A nanobody against a PqqD family protein

The site on this PqqD family protein from Entotheonella posed a problem of mixed chemistry. Leucines, an isoleucine and tyrosines lay among acidic side chains, exposed strand backbone and a helical histidine, so a binder had to cover nonpolar surface without stranding the polar groups beside it. The structures and binding effects described here came from a prediction model and are plausible estimates, not measurements.

The target sequence was: MQTSLPRQVIPKTDVLFQPLNGESILLNLYTEQYYSLDDVGTRMWELFKAHGHVDTVIQHLLAVYNVEEGHLRRDLAVLIDHLVAAKLVTTEV

The starting nanobody was: QVQLQESGGGLVQAGGSLRLSCAASGSIVSRNATGWYRQAPGKQRELVAAILRRGGTIYANSVKGRFTISRDNAANTVYLQMNSLKPEDTAVYYCNVFRSLGLPDAESYWGQGTQVTVSS

The two are predicted to dock like this:
């Protein structure tokens, strides 16, 4: 399976993030659309804000979660695709 | 298909109370974040309250301390208890299931709305 992850994921500045007990709500201020993230997705979002570089995010997630790297990469790919489609992030290859 | 049906709206005097209900088909309420939005004439739709999958709640500043969101997972129903109502609360209130970005096929769903009118 050739699903490449971008090198960087950069949250846009016009996105409001409301974390609550490990879950969160995101609001795209430009489109006025709301989205939710479960606890794993919220952690991924926080790491993108903190680091931006996908390889660094993967390293942090593997240190915390007992998960196979290939599975993690597939989950990240799904979330990143959704974040791009919702216009919540930009990416750099 | 998910269907959401709001009820409990009506006309009430300022200071009064109403309880809105949102009945959903299936088990959508227990598995998703859900919320209440409102839209007054000529205004943008705004989030009033949300309840997340694990039960955390979020409120707009304008309703904190007056409104309470809750749910009954067995009945697949979300509620909005509205106390100390003000004329500014007059709006059509909508129930919504949030789109979850972590799920491959998750979609957002809206009810048709219920009118709340608060007279002075």
């Amino acid at each position: 399976m050739q699903t490449s992850l971008p090198r960087q994921v950069i949250p846009k500045t016009d996105v409001l993030f409301q974390p609550l007990n490990g879950e969160s709500i995101l609001l795209n201020l430009y489109t006025e659309q709301y989205y939710s993230l479960d606890d794993v997705g919220t952690r991924m979002w926080e790491l993108f804000k903190a680091h931006g570089h996908v390889d660094t995010v993967i390293q942090h997630l593997l240190a915390v979660y007992n998960v196979e790297e290939g599975h993690l990469r597939r989950d990240l790919a799904v979330l990143i695709d959704h974040l791009v489609a919702a216009k919540l992030v930009t990416t750099e290859v | 298909q998910v269907q959401l049906q709001e009820s409990g709206g009506g006309l009430v005097q300022a200071g009064g109370s109403l309880r809105l209900s949102c009945a959903a088909s299936g088990s959508i309420v227990s598995r998703n974040a859900t919320g209440w939005y409102r839209q007054a004439p000529g205004k943008q739709r705004e989030l009033v309250a949300a309840i997340l999958r694990r039960g955390g709640t979020i409120y707009a500043n304008s309703v904190k301390g007056r409104f309470t969101i809750s749910r009954d997972n067995a009945a697949n129903t979300v509620y909005l208890q509205m106390n100390s109502l003000k004329p500014e609360d007059t709006a059509v209130y909508y129930c919504n299931v949030f789109r979850s970005l972590g799920l491959p096929d998750a979609e957002s769903y809206w009810g048709q709305g219920t009118q709340v009118t608060v007279s002075s």

Residues are numbered sequentially along each chain, not by an antibody scheme. Initially, the binder's CDR2 lay against target residues Q18 to I25, its CDR3 ran along Y34 to L37 and reached the helix at H82, and framework Y37 and L47 rested on target Y34. Each step mutated the baseline, the best design so far. Mutations always refer to the binder.

The first step combined L52Y and L101N. In CDR2, L52 had touched target L20, E23 and I25. In CDR3, L101 had touched Y35, L37 and H82, with backbone hydrogen bonds to S36 and H82. Predicted affinity fell sharply, and no reliable pose emerged. Either leucine may have been needed to cover nonpolar surface.

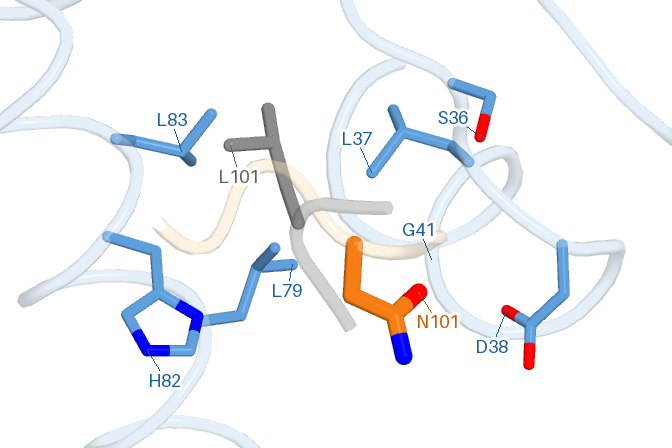
L101N overlaid on the baseline pose near target S36, L37 and H82, with the old side chain gray, the new one orange and target residues blue. Throughout, dashed lines are the polar contacts of just the one model drawn; only those that persist from model to model count as bonds in the text.

L52G and L101F replaced the same leucines, removing one side chain and enlarging the other. The modelled interface deteriorated severely. With the pose uncertain, lost packing could not be distinguished from crowding.

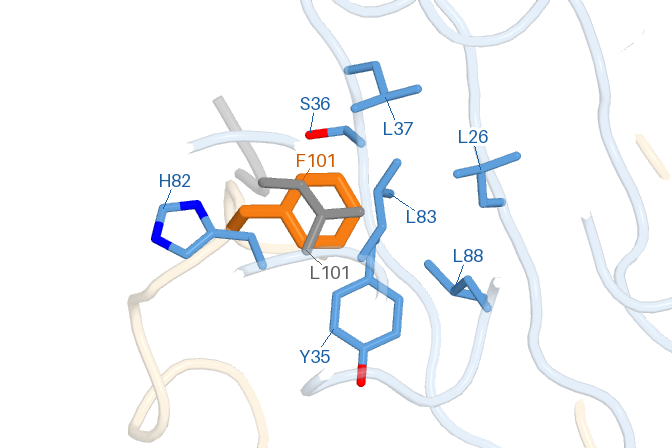
L101F beside target Y35, L37 and H82.

Next came S100Q and L103D, at CDR3 residues that had only grazed target S36 and H82, respectively. The pair was predicted to strengthen binding greatly and entered the baseline. Q100 reached target D38, while D103 remained marginal. Binder G102 took over the backbone bond to H82 from L101, which also lost L37, and P104 met target V78. The loop had apparently resettled, though neither mutation could be credited alone.

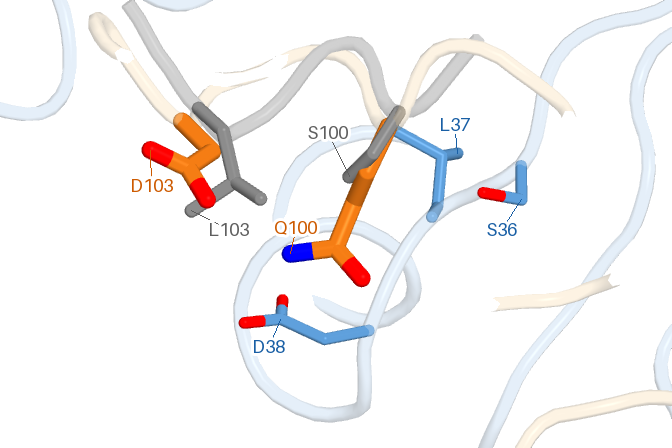
S100Q and L103D, shown with target S36, L37 and D38.

R54N and I58L altered CDR2. In this baseline R54 had contacted target N21 and E23 and formed a salt bridge with D39, while I58 had touched Q18 and I25. Predicted affinity rose, and both were kept. N54 gave up the salt bridge but hydrogen-bonded to the backbone of both L20 and N21; L58 retained only Q18. A short amide may have suited this turn of the target.

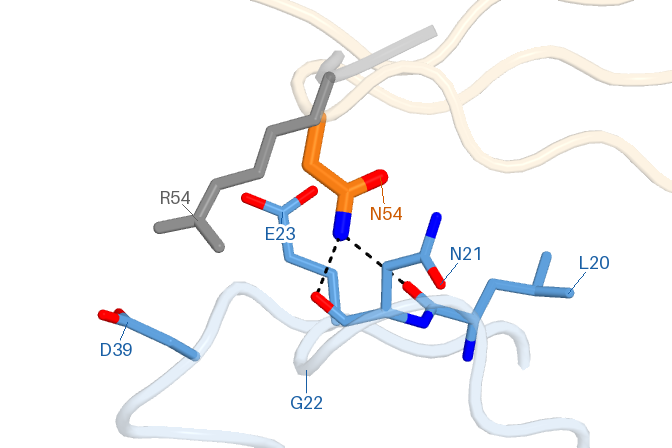
R54N near target L20, N21, E23 and D39.

L101S and G102R changed the residue lying against target Y35 and H82 and the glycine bonded to H82. The modelled interface deteriorated badly, leaving no dependable pose. Lost nonpolar contact or arginine's bulk could have been responsible.

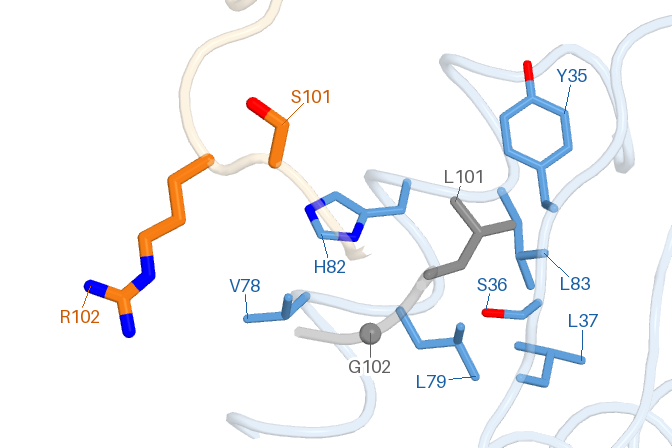
L101S and G102R overlaid on the baseline pose near target Y35, L37 and H82.

L52N and G102M followed. L52 now touched target L20, E23, S24 and I25, and G102 still bonded to H82. The pair was predicted to weaken binding. N52 traded its packing for a hydrogen bond to the L20 backbone, while M102 lost the H82 bond and spread over D38, V40, G41, M44 and L79. That new surface apparently did not repay the losses.

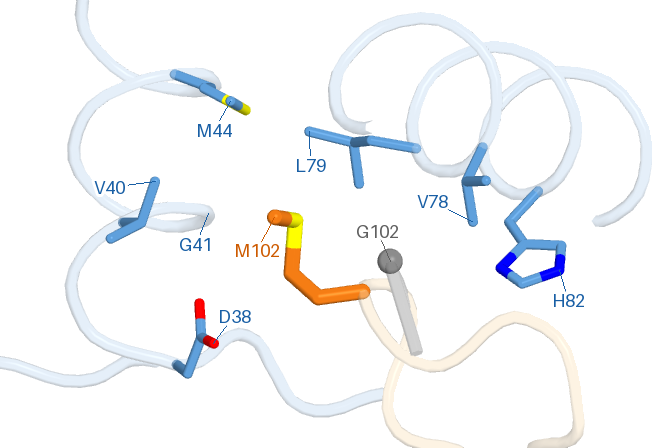
G102M among target D38, V40, M44 and L79.

L52Q was paired with R99N, at an arginine whose contact was a backbone pairing with target S36. Predicted affinity dropped steeply. Q52 bonded to the S24 backbone but lost I25, and N99 kept the pairing and added Y35. Binder P104 also left V78. A polar group at 52 may have been a poor cover for the target's aliphatic residues.

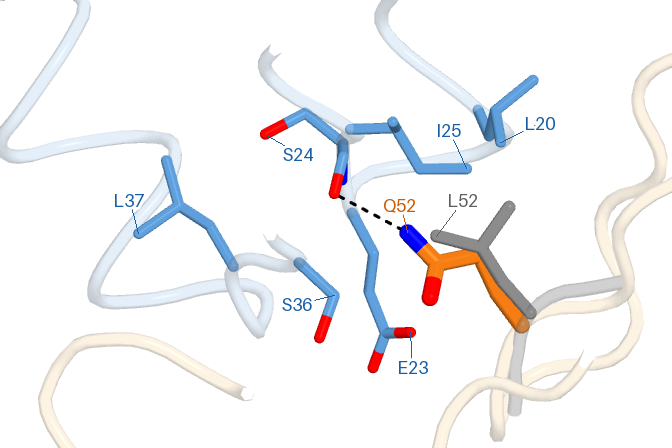
L52Q beside target L20, E23, S24 and I25.

L101F and G102R revisited the residues facing target Y35 and H82. The modelled interface was much worse, and the binder could not be placed with confidence. Two large neighbours may have overfilled the space beside the helix.

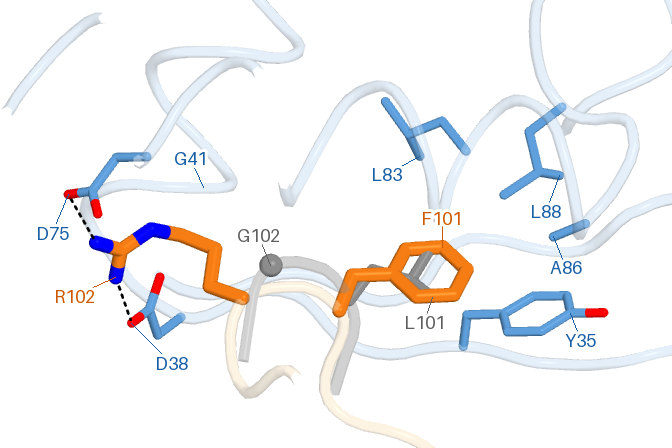
L101F and G102R with target Y35, D38 and L83.

R53M and L101W replaced an arginine salt-bridged to target E23 and the leucine against Y35 and H82. Predicted binding weakened greatly, with no trustworthy pose. Tryptophan's size was a plausible cause, although the lost charge could have contributed.

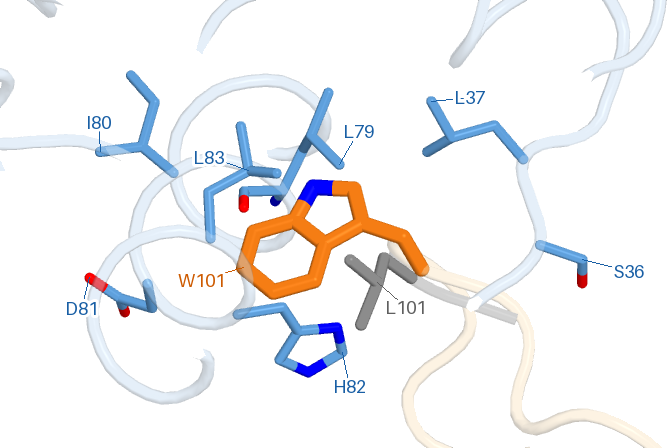
L101W overlaid on the baseline pose near target L37, L79 and H82.

N54Y and R99L changed the asparagine bonded to target L20 and N21 and the arginine paired with S36. Predicted affinity fell. Y54 stayed against E23 but lost both bonds to the turn, and binder R53 lost its salt bridge. L99 added contact with Y35, which perhaps could not offset those polar losses.

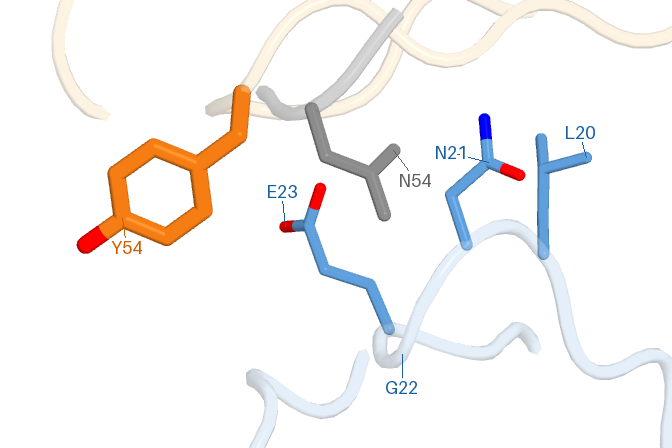
N54Y beside target L20, N21 and E23.

L52D and G102K introduced charges where leucine had covered target L20 and I25 and glycine had bonded to H82. The modelled interface deteriorated markedly, and no pose was convincing. An aspartate beside target E23 would probably be repelled, and lysine may have disturbed CDR3.

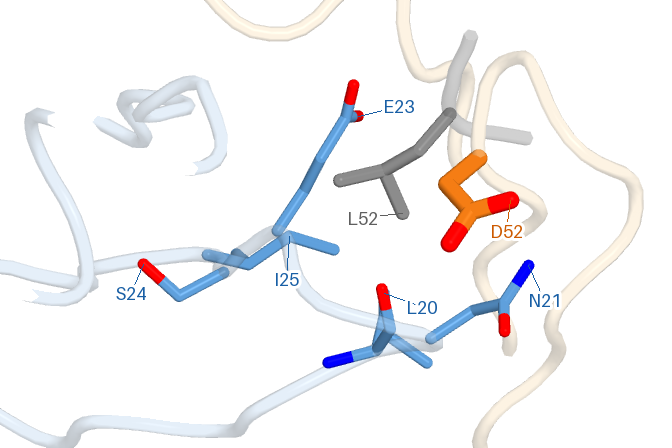
L52D near target L20, E23 and I25.

L52M was combined with G56S, at a glycine that had only brushed target L20 and N21. The modelled interface improved, and both joined the baseline. M52 preserved all the leucine's contacts, while S56 lay against L20 and hydrogen-bonded to N21. Binder L58 also reached L20, although R53 lost its salt bridge. Methionine probably maintained the nonpolar cover while serine supplied a polar partner, but their shares were not separated.

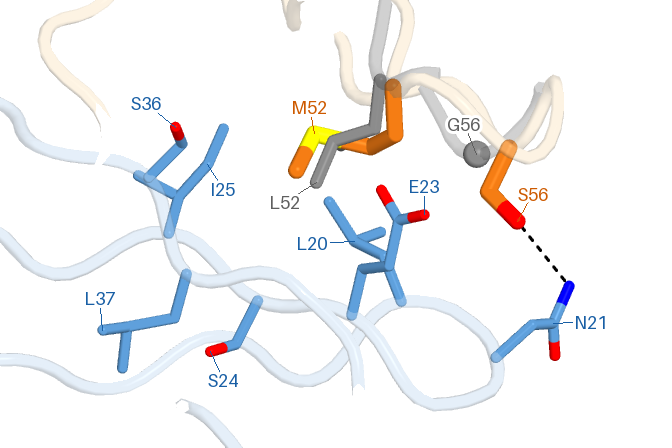
L52M and G56S with target L20, N21, E23 and I25.

S56N and F98K replaced that serine, set against L20 and N21, and a phenylalanine touching target I25, Y34 and Y35. Predicted affinity fell heavily, and the pose became unreliable. Exchanging an aromatic ring for a charge on this nonpolar patch seemed the likelier cause.

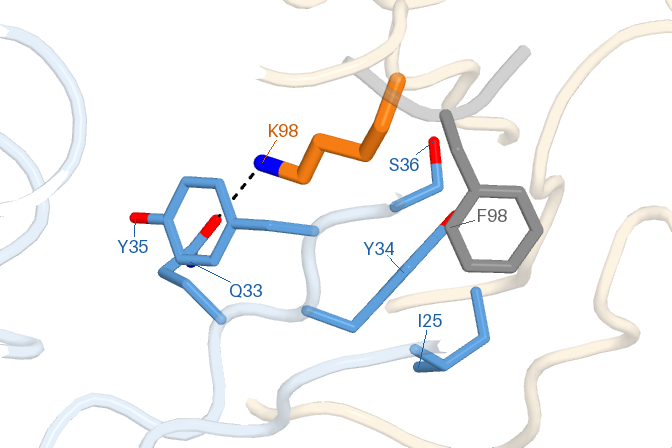
F98K beside target I25, Y34 and Y35.

R99M and P104S altered the arginine paired with target S36 and the proline resting on V78. They were predicted to weaken binding substantially. M99 gained Y35 and H82, but S104 only skimmed the helix and binder Q100 lost D38. Proline's rigidity may have helped hold the loop in place.

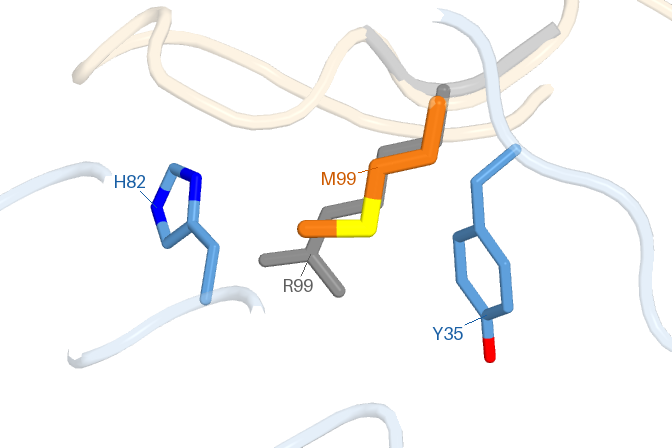
R99M next to target Y35 and H82.

R99V and L101I changed both residues paired with target S36, the leucine also touching Y35 and H82. The modelled interface deteriorated. Both pairings survived, V99 gained Y35, and I101 added L37, L79, L83 and L88, though binder S56 exchanged its N21 bond for one to the L20 backbone. The contacts did not readily explain the decline.

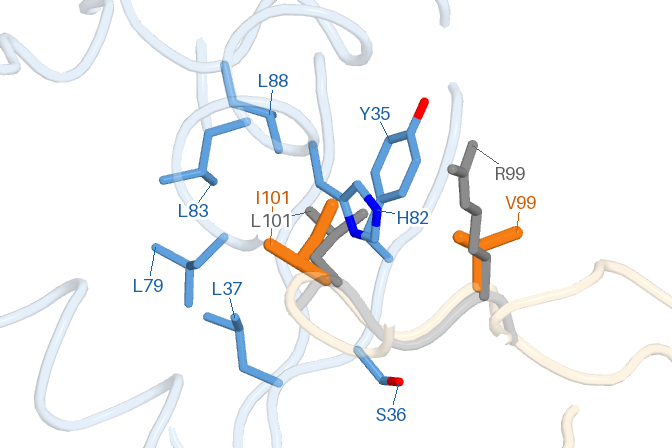
L101I and R99V with target Y35, S36, H82 and L83.

S56A and L101F replaced the serine bonded to target N21 and the leucine against Y35 and H82. Predicted affinity fell a long way. A56 kept its packing but lost the hydrogen bond, while F101 extended to L83, A86 and L88. The missing hydroxyl or strain around the larger ring may have outweighed the added contact.

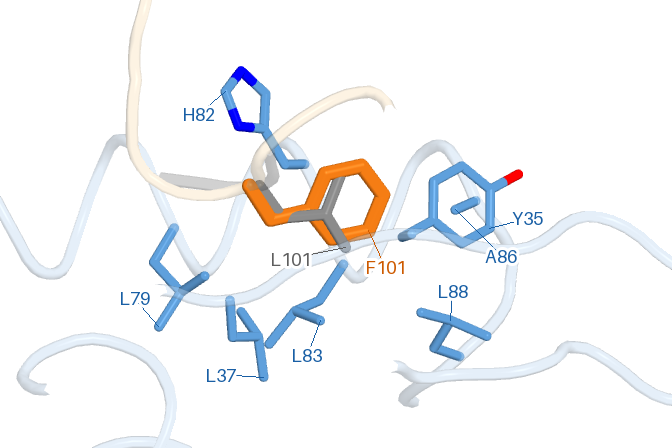
L101F among target Y35, H82, L83 and L88.

The best design therefore carried L52M, R54N, G56S, I58L, S100Q and L103D. Its interface was confidently modelled, and it was predicted to bind far better than the start.

Its sequence was: QVQLQESGGGLVQAGGSLRLSCAASGSIVSRNATGWYRQAPGKQRELVAAIMRNGSTLYANSVKGRFTISRDNAANTVYLQMNSLKPEDTAVYYCNVFRQLGDPDAESYWGQGTQVTVSS

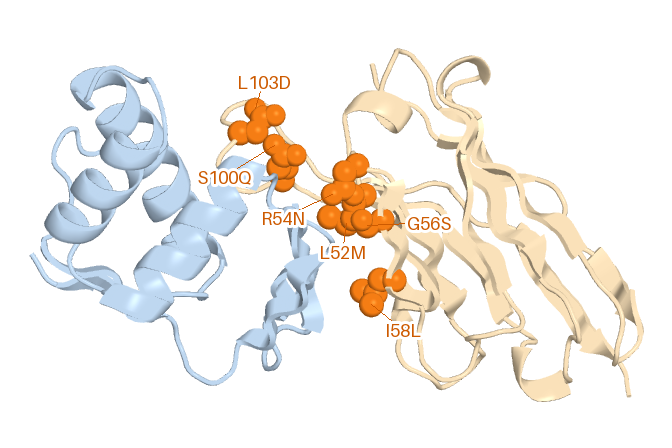
The final complex, with the target pale blue, the binder pale orange and side chains differing from the start as orange spheres.

Because mutations came in pairs, preferences at single positions remained inferences. In CDR2, the predictions favored leucine or methionine at 52 over target L20 and I25, with small polar residues, N54 and S56, bonding around L20 and N21. Salt bridges to the target's acids appeared dispensable. Target Y34 was covered by binder Y37, L47 and F98. In CDR3, the predictions favored backbone pairing of R99 and L101 with target S36, Q100 against D38 in company with D103, and L101, G102 and P104 along the helix at H82 and V78. They disfavored polar, aromatic or absent side chains at 52, a charge at 98 and bulk at 102. Every variant replacing R99 or L101 fared worse, even when it touched more of the target, so added contact alone was a poor guide to predicted affinity.